# Fitting a helical minibinder to an XRE family regulator

Near the C-terminus of an XRE family transcriptional regulator from Hyphomicrobiales, neighboring helices present a stretch of leucine, isoleucine, valine and alanine side chains, bordered by polar and charged groups. This is the surface covered by our 91-residue minibinder. Every structure and every judgment about binding here is computed; none has been measured.

The target sequence: MPKYKRTKHALAIDHHVGARIHMQRVALNMSQSALAEQLGLTFQQIQKYEKGANRVGAGRLQEIANIFEVPVSFFFEGAPQSPQAKLKLPANDAASVNMIDTFLASADGQQLVEAFVAIKSVKLRRSVVQLAEQIAKGT

The starting binder: SDDDEGEALMREAERRIQRTRREFARRYGDLVPEEPFAALMGRLLFSELIIYIRLAIGQISRDEAKARLRRANRRARRLFDREARRNARRQ

This is the structural model for those sequences.
């Protein structure tokens, strides 16, 4: 792979990180403008991060993690795995992680993801998500 | 009609998963500590869910799904039995 061009995997990671930023910002009832102000950025730059259009550099991501009071690893939880990274991730990313997130990062969780992405029906995907949530809550 | 069959299979999966949870809780709930119990139960129930997903999308037949469910349950019983014995030795 060219080392300066974003791979399909890197683009998927950037979109995932952006979605995690968006999710946590909304959970904290924080506007994009408020986050931008704390970072010394424009709200349009925050929009691009959240859409994955701009990659968030490691230093910037640590600043966002500090503002949100989460570890940087929070933004990578549930990220797509590359074919080369099939090894199990270390289990000790404990901040904000619930039992579902820990399971999905495991080898068993990767099997679930592989099965889930093969589902074409949106209605079936929603049924599977609901059942998975029932399982997690009852255990 | 394919969506209807997939939805029917997910309802079947839910009933199966609830039955499995009740049966293992009844058998092992007093024998296995809460933390390993939850970990083993979660692993078992998600295995059943994955089997039903593969059945619903046509990757496996009903006969293969039944065989995989039996194997998952046998493996789970061995793991729960091991944890129950470990706990008994601590008492």
């Amino acid at each position: 792979m060219p080392k300066y061009k974003r791979t399909k995997h890197a683009l998927a990671i950037d979109h995932h990180v952006g979605a995690r930023i968006h999710m946590q910002r909304v959970a904290l009832n924080m506007s994009q403008s408020a986050l931008a102000e704390q970072l010394g950025l424009t709200f349009q730059q925050i929009q691009k991060y959240e859409k994955g259009a701009n990659r968030v550099g490691a230093g910037r991501l640590q600043e966002i993690a500090n503002i949100f009071e989460v570890p940087v690893s929070f933004f990578f939880e549930g990220a797509p795995q590359s074919p080369q990274a099939k090894l199990k991730l270390p289990a000790n990313d404990a901040a904000s992680v619930n039992m579902i997130d820990t399971f999905l990062a495991s080898a068993d969780g990767q099997q679930l993801v592989e099965a889930f992405v093969a589902i074409k029906s949106v209605k079936l995907r929603r049924s599977v998500v609901q059942l998975a949530e029932q399982i997690a809550k009852g255990t | 009609s394919d969506d209807d069959e997939g939805e029917a299979l997910m309802r079947e999966a839910e009933r199966r998963i609830q039955r499995t949870r009740r049966e293992f809780a009844r058998r092992y709930g007093d024998l296995v500590p809460e933390e390993p119990f939850a970990a083993l139960m979660g692993r078992l129930l998600f295995s059943e869910l994955i089997i039903y997903i593969r059945l619903a999308i046509g990757q496996i037949s009903r006969d293969e799904a039944k065989a995989r469910l039996r194997r998952a349950n046998r493996r789970a019983r061995r793991l729960f039995d091991r944890e129950a014995r470990r706990n008994a030795r601590r008492q």

The binder's first helix runs along the target from Lys123 to Gly138. Its second lays mostly hydrophobic side chains against target residues including Leu112, Ile119, Val128 and Ile135. Each candidate is made from, and compared with, the working design, meaning the best sequence so far. Substitutions are always in the binder.

## Along the target's C-terminal helix

The first candidate is Gly6Ala/Glu7Leu, in the first helix. Gly6 only grazes target Leu124, while Glu7 rests against target Lys123 and hydrogen-bonds to Ser127. In the presence of this pair, predicted binding is enhanced, and it becomes the working design. Both new side chains meet Leu124, and Leu7 keeps Lys123. Covering the target's leucine may be worth more than the lost hydrogen bond, and alanine favors a helix, but neither substitution can be credited alone.

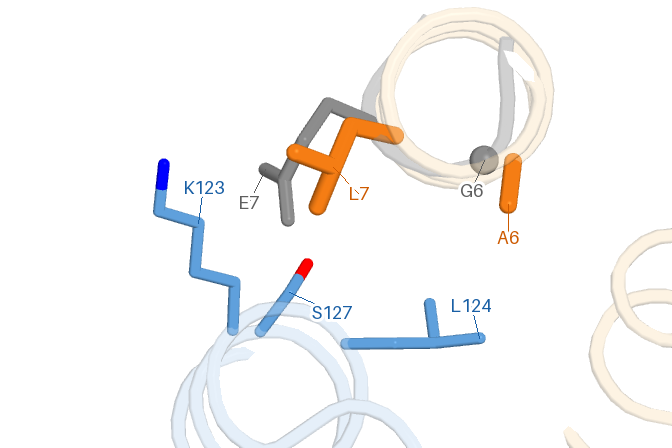
Gly6Ala/Glu7Leu beside target Lys123, Leu124 and Ser127, with old side chains in gray, new ones in orange and target residues in blue. Dashes in these pictures mark polar contacts in a single prediction; the text follows the consensus of the predictions, so the two can differ.

Leu7Tyr/Arg21Gln/Phe46Leu changes that new leucine along with Arg21, which hydrogen-bonds to the target backbone at Gln134 and Gly138, and second-helix Phe46, which sits on target Ala132 and Ile135. Modelled binding with this trio worsens. Tyr7 trades Lys123 and Leu124 for Ser127, Gln21 loses the Gln134 bond, and Leu46 shifts toward target Phe103, Asp108 and Leu112. Any of these could loosen the hold on the C-terminal helix.

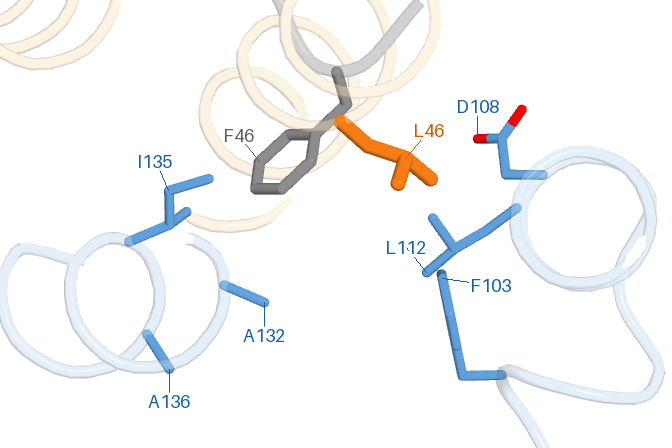
Phe46Leu among target Phe103, Asp108, Leu112, Ala132 and Ile135.

In Gln18Glu/Leu45Ile, the glutamine lightly brushes target Gln134 and the leucine contacts target Ile135. The substitutions reduce predicted affinity. Ile45 still reaches Ile135, but Glu18 has no steady partner, and neighboring binder residues lose contacts with target Leu131, Ala132 and Thr139. Isoleucine's branching close to the backbone may disturb the fit, though the added charge could also matter.

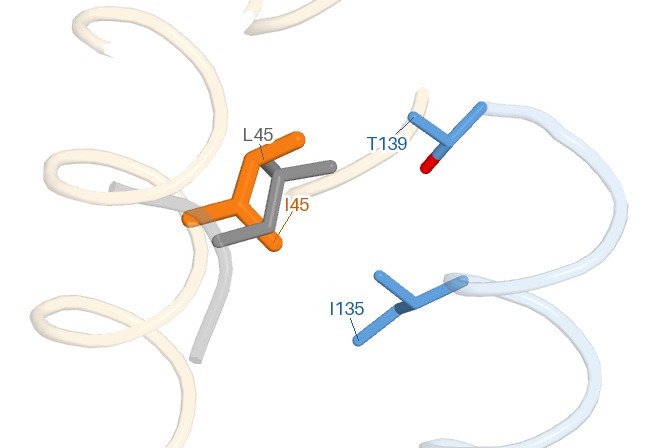
Leu45Ile with target Ile135 and Thr139.

Asp3Glu lengthens an acidic side chain near the binder's N-terminus that hydrogen-bonds to target Ser121. In its presence, computed binding appears unaffected. Glu3 keeps the bond and adds packing against Ser121 and Lys123, apparently to little effect. The working design keeps Asp3.

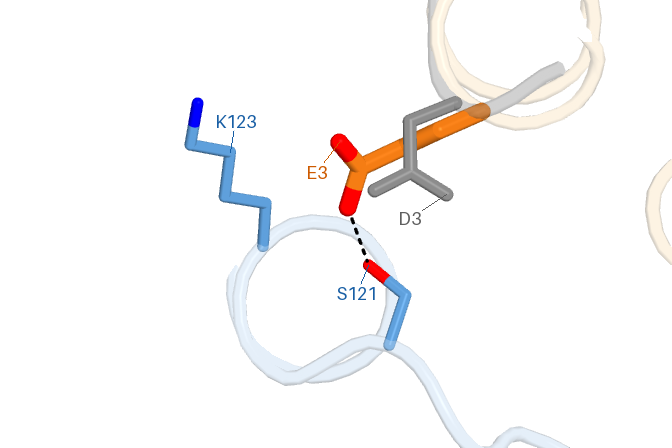
Asp3Glu with target Ser121 and Lys123.

Arg21Lys/Arg43Phe replaces the backbone-binding arginine and a second-helix arginine that skims target Asp108. Predicted binding with the pair worsens. The binder can no longer be placed reliably, so its new contacts are unknown. Lysine may be a poor stand-in for arginine's broad hydrogen-bonding group, or phenylalanine a poor neighbor for an aspartate.

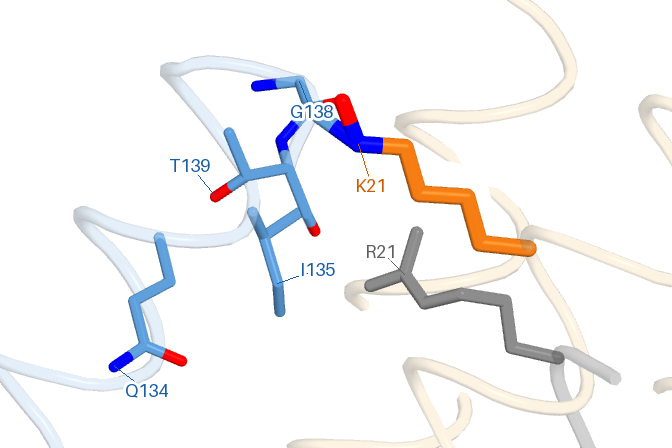
Arg21Lys near target Gln134, Ile135, Gly138 and Thr139.

Phe46Gln/Leu49Phe/Arg54Asn alters the second helix. Phe46 and Leu49 share target Ala132 and Ile135, Leu49 also meets Leu131, and Arg54 forms a salt bridge with target Glu114. The substitutions sharply reduce predicted affinity, leaving no trustworthy arrangement of the complex. A polar group on a hydrophobic patch, a bulkier ring and a missing charge are all plausible causes.

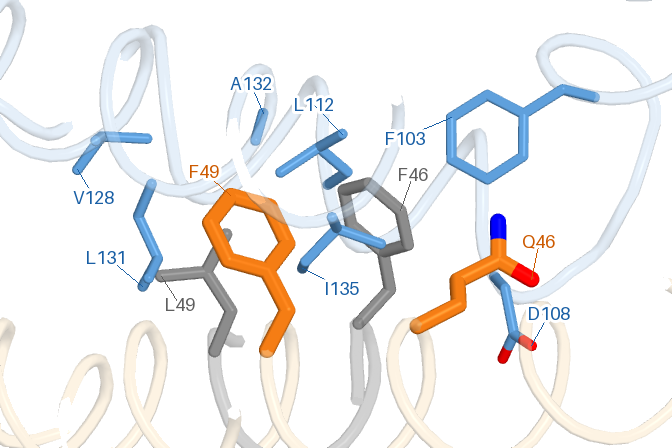
Leu49Phe and Phe46Gln among target Phe103, Leu112, Val128, Leu131, Ala132 and Ile135.

Arg21Ala changes only the arginine that reaches the target backbone at Gln134 and Gly138. In its presence, modelled binding appears diminished. Ala21 makes no lasting contact, which suggests that those bonds contribute. The end of a helix exposes backbone carbonyls, and arginine can donate hydrogen bonds to several at once.

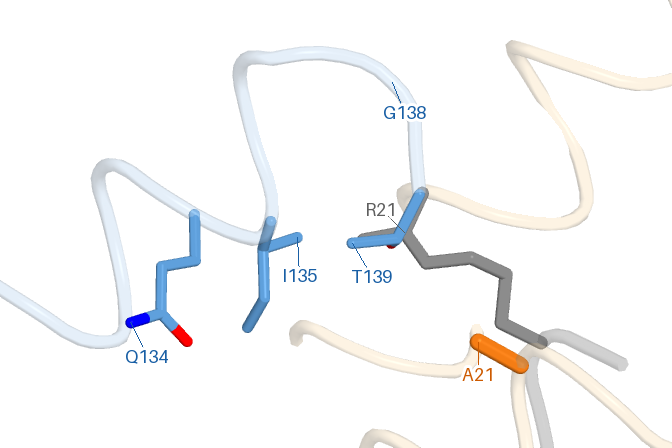
Arg21Ala near target Gln134, Ile135, Gly138 and Thr139.

Leu7Tyr/Ile17Val replaces the leucine on target Lys123 and Leu124 and an isoleucine spanning target Leu131 and Ile135. Computed binding with this pair worsens. Tyr7 retains only Lys123, Val17 only Ile135, and binder Asp3 loses its bond to Ser121. Each new side chain gives up a target leucine, so thinner hydrophobic coverage is a likely explanation.

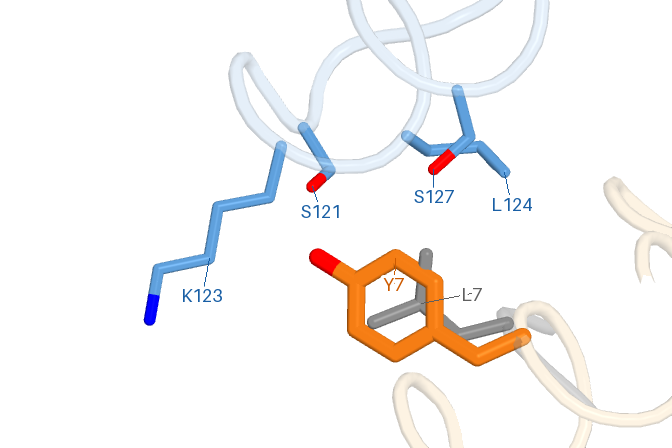
Leu7Tyr beside target Ser121, Lys123, Leu124 and Ser127.

## Around target Phe103, Asp108 and Leu112

In Met10Gln/Arg43Leu/Phe46Met, the original methionine lies on target Leu124 and Val128, the arginine grazes Asp108, and the phenylalanine covers Ala132 and Ile135. The substitutions greatly reduce predicted affinity. The binder's placement is too uncertain to read contacts from, though a polar glutamine seems ill suited to leucine and valine, and either of the other changes could add to the loss.

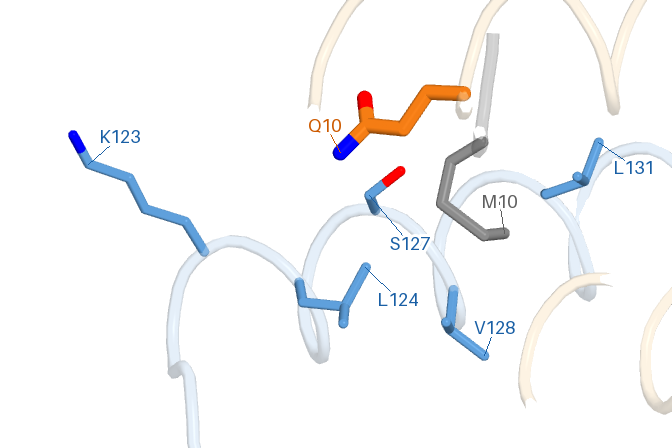
Met10Gln, laid onto the earlier design's pose, near target Leu124, Ser127, Val128 and Leu131.

Ile50Thr puts a smaller, more polar residue where the second helix touches target Leu112. In its presence, predicted binding is greatly enhanced, and this becomes the working design. Thr50 contacts both Gln111 and Leu112. Elsewhere, binder Phe46 gains target Phe103, and third-helix Arg75 forms a salt bridge with target Asp108. Threonine may suit this border between polar and hydrophobic surface, with its smaller size letting the binder settle closer.

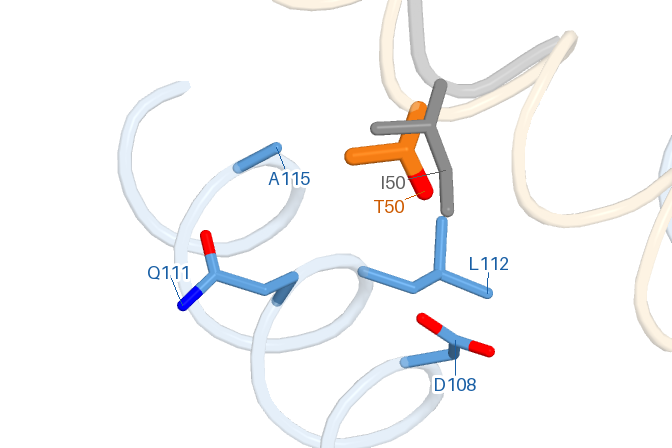
Ile50Thr with target Asp108, Gln111, Leu112 and Ala115.

Ala39Arg/Gly42Met/Leu79Ala changes two positions in the second helix and one in the third, none in regular contact with the target. Modelled binding with the trio improves, and all three join the working design. Arg39 and Met42 both reach target Met99, and Met42 also meets Phe103. Ala79 stays off the interface, while binder Leu7 slips from Leu124. The long side chains probably help by covering more hydrophobic surface, although the three contributions cannot be separated.

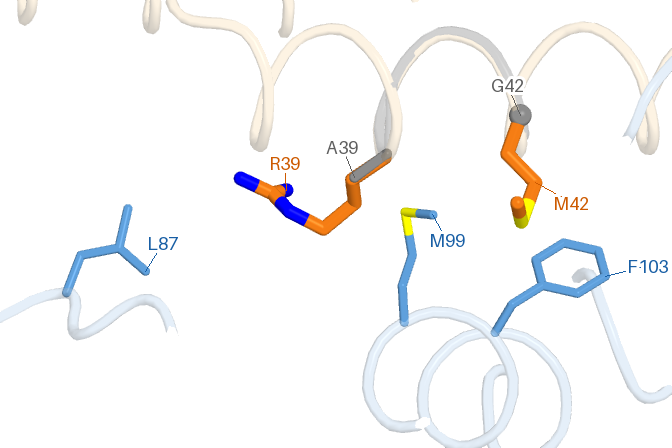
Gly42Met and Ala39Arg near target Leu87, Met99 and Phe103, with the old binder laid onto the new pose.

## The target's Ser121 loop and the wider interface

Asp3Tyr places an aromatic ring where aspartate hydrogen-bonds to target Ser121. The substitution reduces predicted affinity. Tyr3 leans on Ser121 without the bond, and binder Met10 loses Ser127, though Leu7 regains Leu124. This loop seems to prefer an acidic hydrogen-bond acceptor, perhaps helped by the nearby target Lys123.

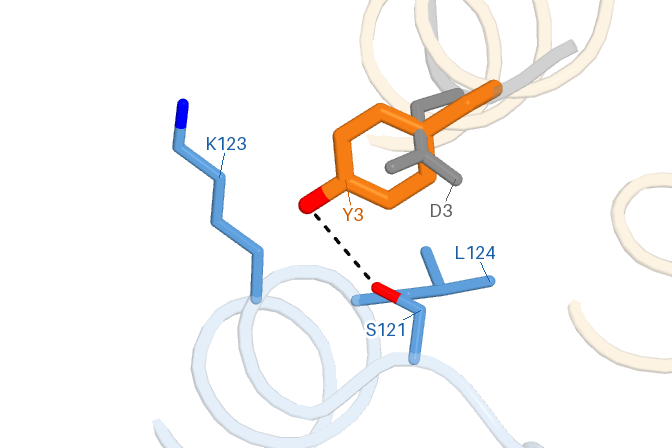
Asp3Tyr beside target Ser121, Lys123 and Leu124.

Asp3Glu/Gln18Pro changes the same Ser121 partner and the glutamine that brushes target Gln134. In the presence of both, computed binding appears diminished. Glu3 keeps the hydrogen bond, Pro18 has no consistent target contact, and binder Ala38 loses target Met99. Since Asp3Glu was neutral earlier, the likelier cause is proline, which interrupts a helix's backbone hydrogen bonds.

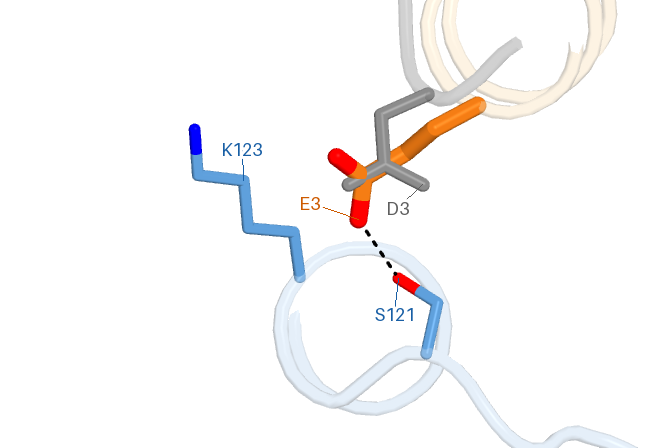
Asp3Glu next to target Ser121 and Lys123.

Asp3Glu/Ala13Leu pairs the longer acid at Ser121 with a change to an alanine that just reaches target Leu131. Predicted binding holds, and the working design stays as it is. Leu13 now rests on Leu131, but binder Ile17 and Leu49 both lose that residue, so packing appears to be mostly redistributed. Glu3 again keeps its bond.

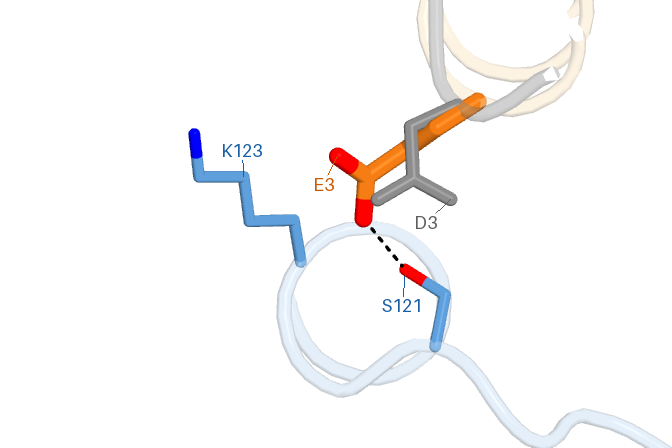
Asp3Glu facing target Ser121 and Lys123.

In Asp2Pro/Ala38Ser, the aspartate has no regular target partner and the alanine touches target Met99. The substitutions are neutral with respect to modelled affinity and are not kept. Pro2 remains off the interface, Ser38 only skims Met99 and Thr139, and binder Met41 picks up Thr139. These small shifts may cancel, and proline is generally easier to accommodate at the start of a helix than in its middle.

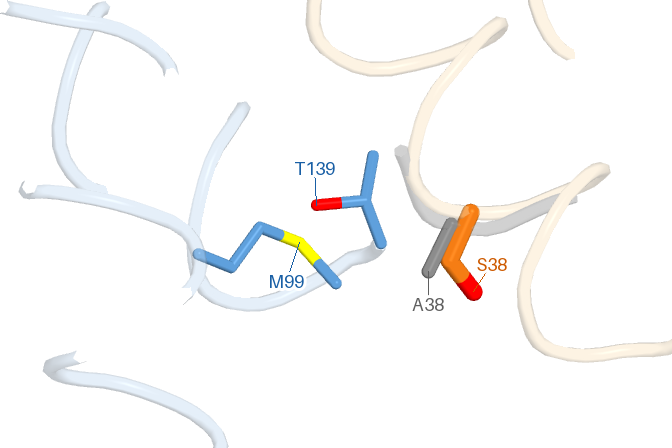
Ala38Ser with target Met99 and Thr139.

Asp3Glu/Asp30Ala/Ser47Arg changes the Ser121 partner, an aspartate outside the interface, and a serine that grazes target Asp108. In their presence, predicted binding appears unaffected, so the working design is unchanged. Glu3 behaves as before, and Arg47 forms a salt bridge with Asp108. That bridge may only repay the cost of taking its charges away from water.

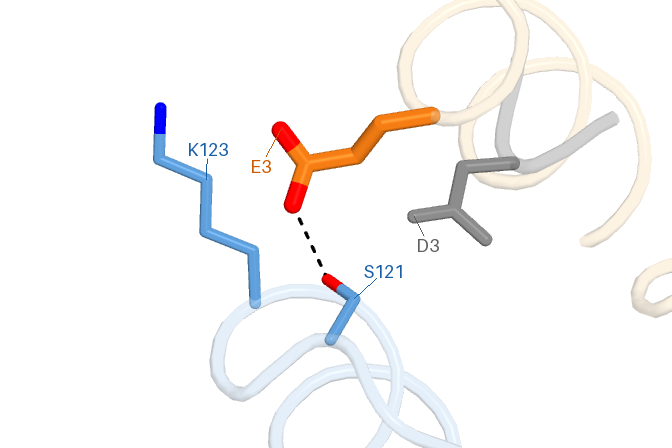
Asp3Glu alongside target Ser121 and Lys123.

Asp3Glu/Ser47Arg makes the same changes beside target Ser121 and Asp108 while leaving Asp30 alone. Computed binding holds, and neither is carried forward. The Arg47 salt bridge forms again, which suggests that Asp30Ala was not masking a benefit.

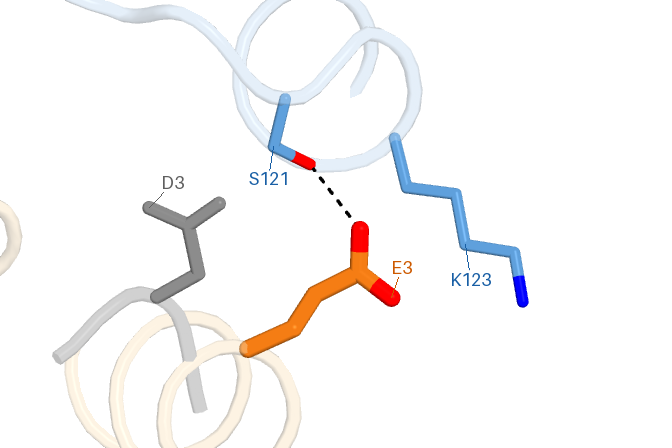
Asp3Glu near target Ser121 and Lys123.

Glu14Phe/Ala38Met/Thr50His enlarges three interface residues. Glu14 lies on target Leu131 and hydrogen-bonds to Gln134, Ala38 touches Met99, and Thr50 meets Gln111 and Leu112. The substitutions steeply reduce predicted affinity, and no dependable pose emerges to explain why. Histidine may crowd a site where threonine outperforms isoleucine, but losing the glutamate's bond or adding bulk at position 38 could also matter.

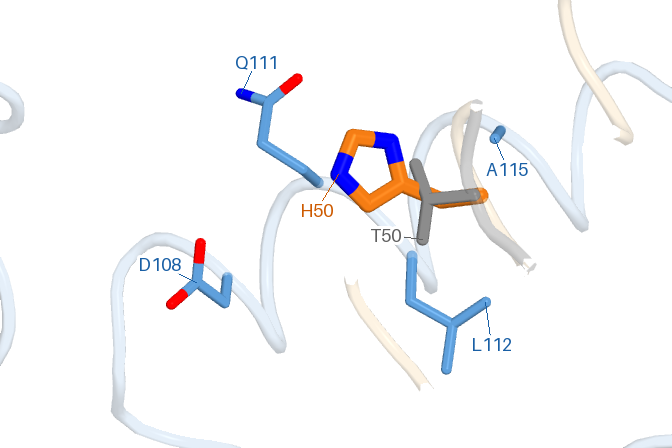
Thr50His, laid onto the earlier design's pose, with target Asp108, Gln111, Leu112 and Ala115.

Asp3Glu now comes alone, changing the Ser121 partner in the current working design. In its presence, modelled binding appears unaffected, and Asp3 stays. Glu3 keeps the bond and adds packing on Ser121 and Lys123, while binder Leu7 regains Leu124, Met10 loses Ser127 and Arg21 loses a backbone bond to Ile135. Either acid seems to serve here.

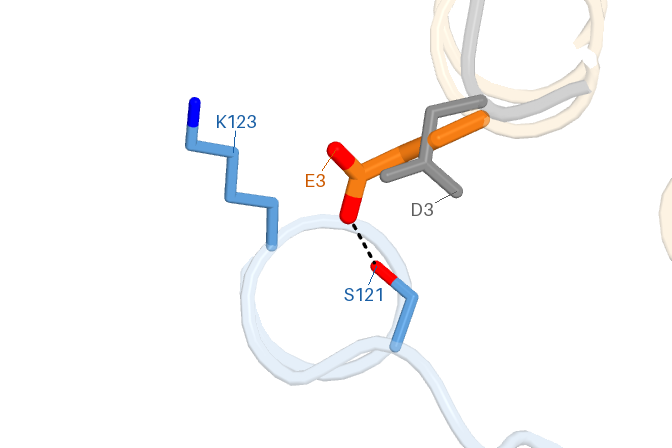
Asp3Glu shown with target Ser121 and Lys123.

## What this surface wants from a binder

The best design carries Gly6Ala/Glu7Leu/Ala39Arg/Gly42Met/Ile50Thr/Leu79Ala. It is predicted to bind far better than the starting binder, with a confidently modelled interface.

Its sequence: SDDDEALALMREAERRIQRTRREFARRYGDLVPEEPFARLMMRLLFSELTIYIRLAIGQISRDEAKARLRRANRRARRAFDREARRNARRQ

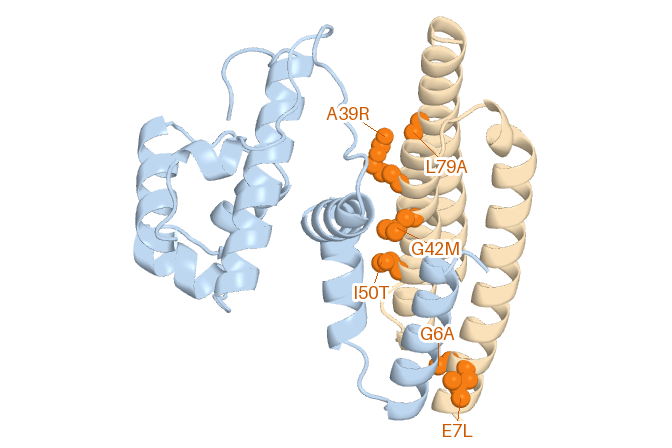
The whole final complex, with the target in pale blue, the binder in pale orange and side chains that differ from the start as orange spheres.

The predictions favor a continuous hydrophobic center. Binder Met10, Ile17, Leu45, Phe46, Leu49, Ile53 and Ile57 together cover target Leu112, Ile119, Leu124, Val128, Leu131 and Ile135. Two extensions are favored, each tested only within a group: Ala6 and Leu7 beside target Leu124 and Lys123, and long side chains at binder positions 39 and 42 over the target's Met99 and Phe103 patch.

At the borders, the clearest computed preference is for small, polar threonine at binder position 50. Arginine suits position 21, where it bonds to the end of the target's C-terminal helix, and an acid suits position 3, opposite target Ser121. Binder Arg43 and Arg75 pair with target Asp108, and Arg54 with Glu114, while a further arginine at position 47 brings no evident gain.

The predictions argue against alanine at binder position 21 and tyrosine at position 3. With less certainty, because the substitutions came in groups, they also advise avoiding polar residues at positions 10 and 46, bulky rings at 7, 14, 49 and 50, and proline in the middle of the first helix.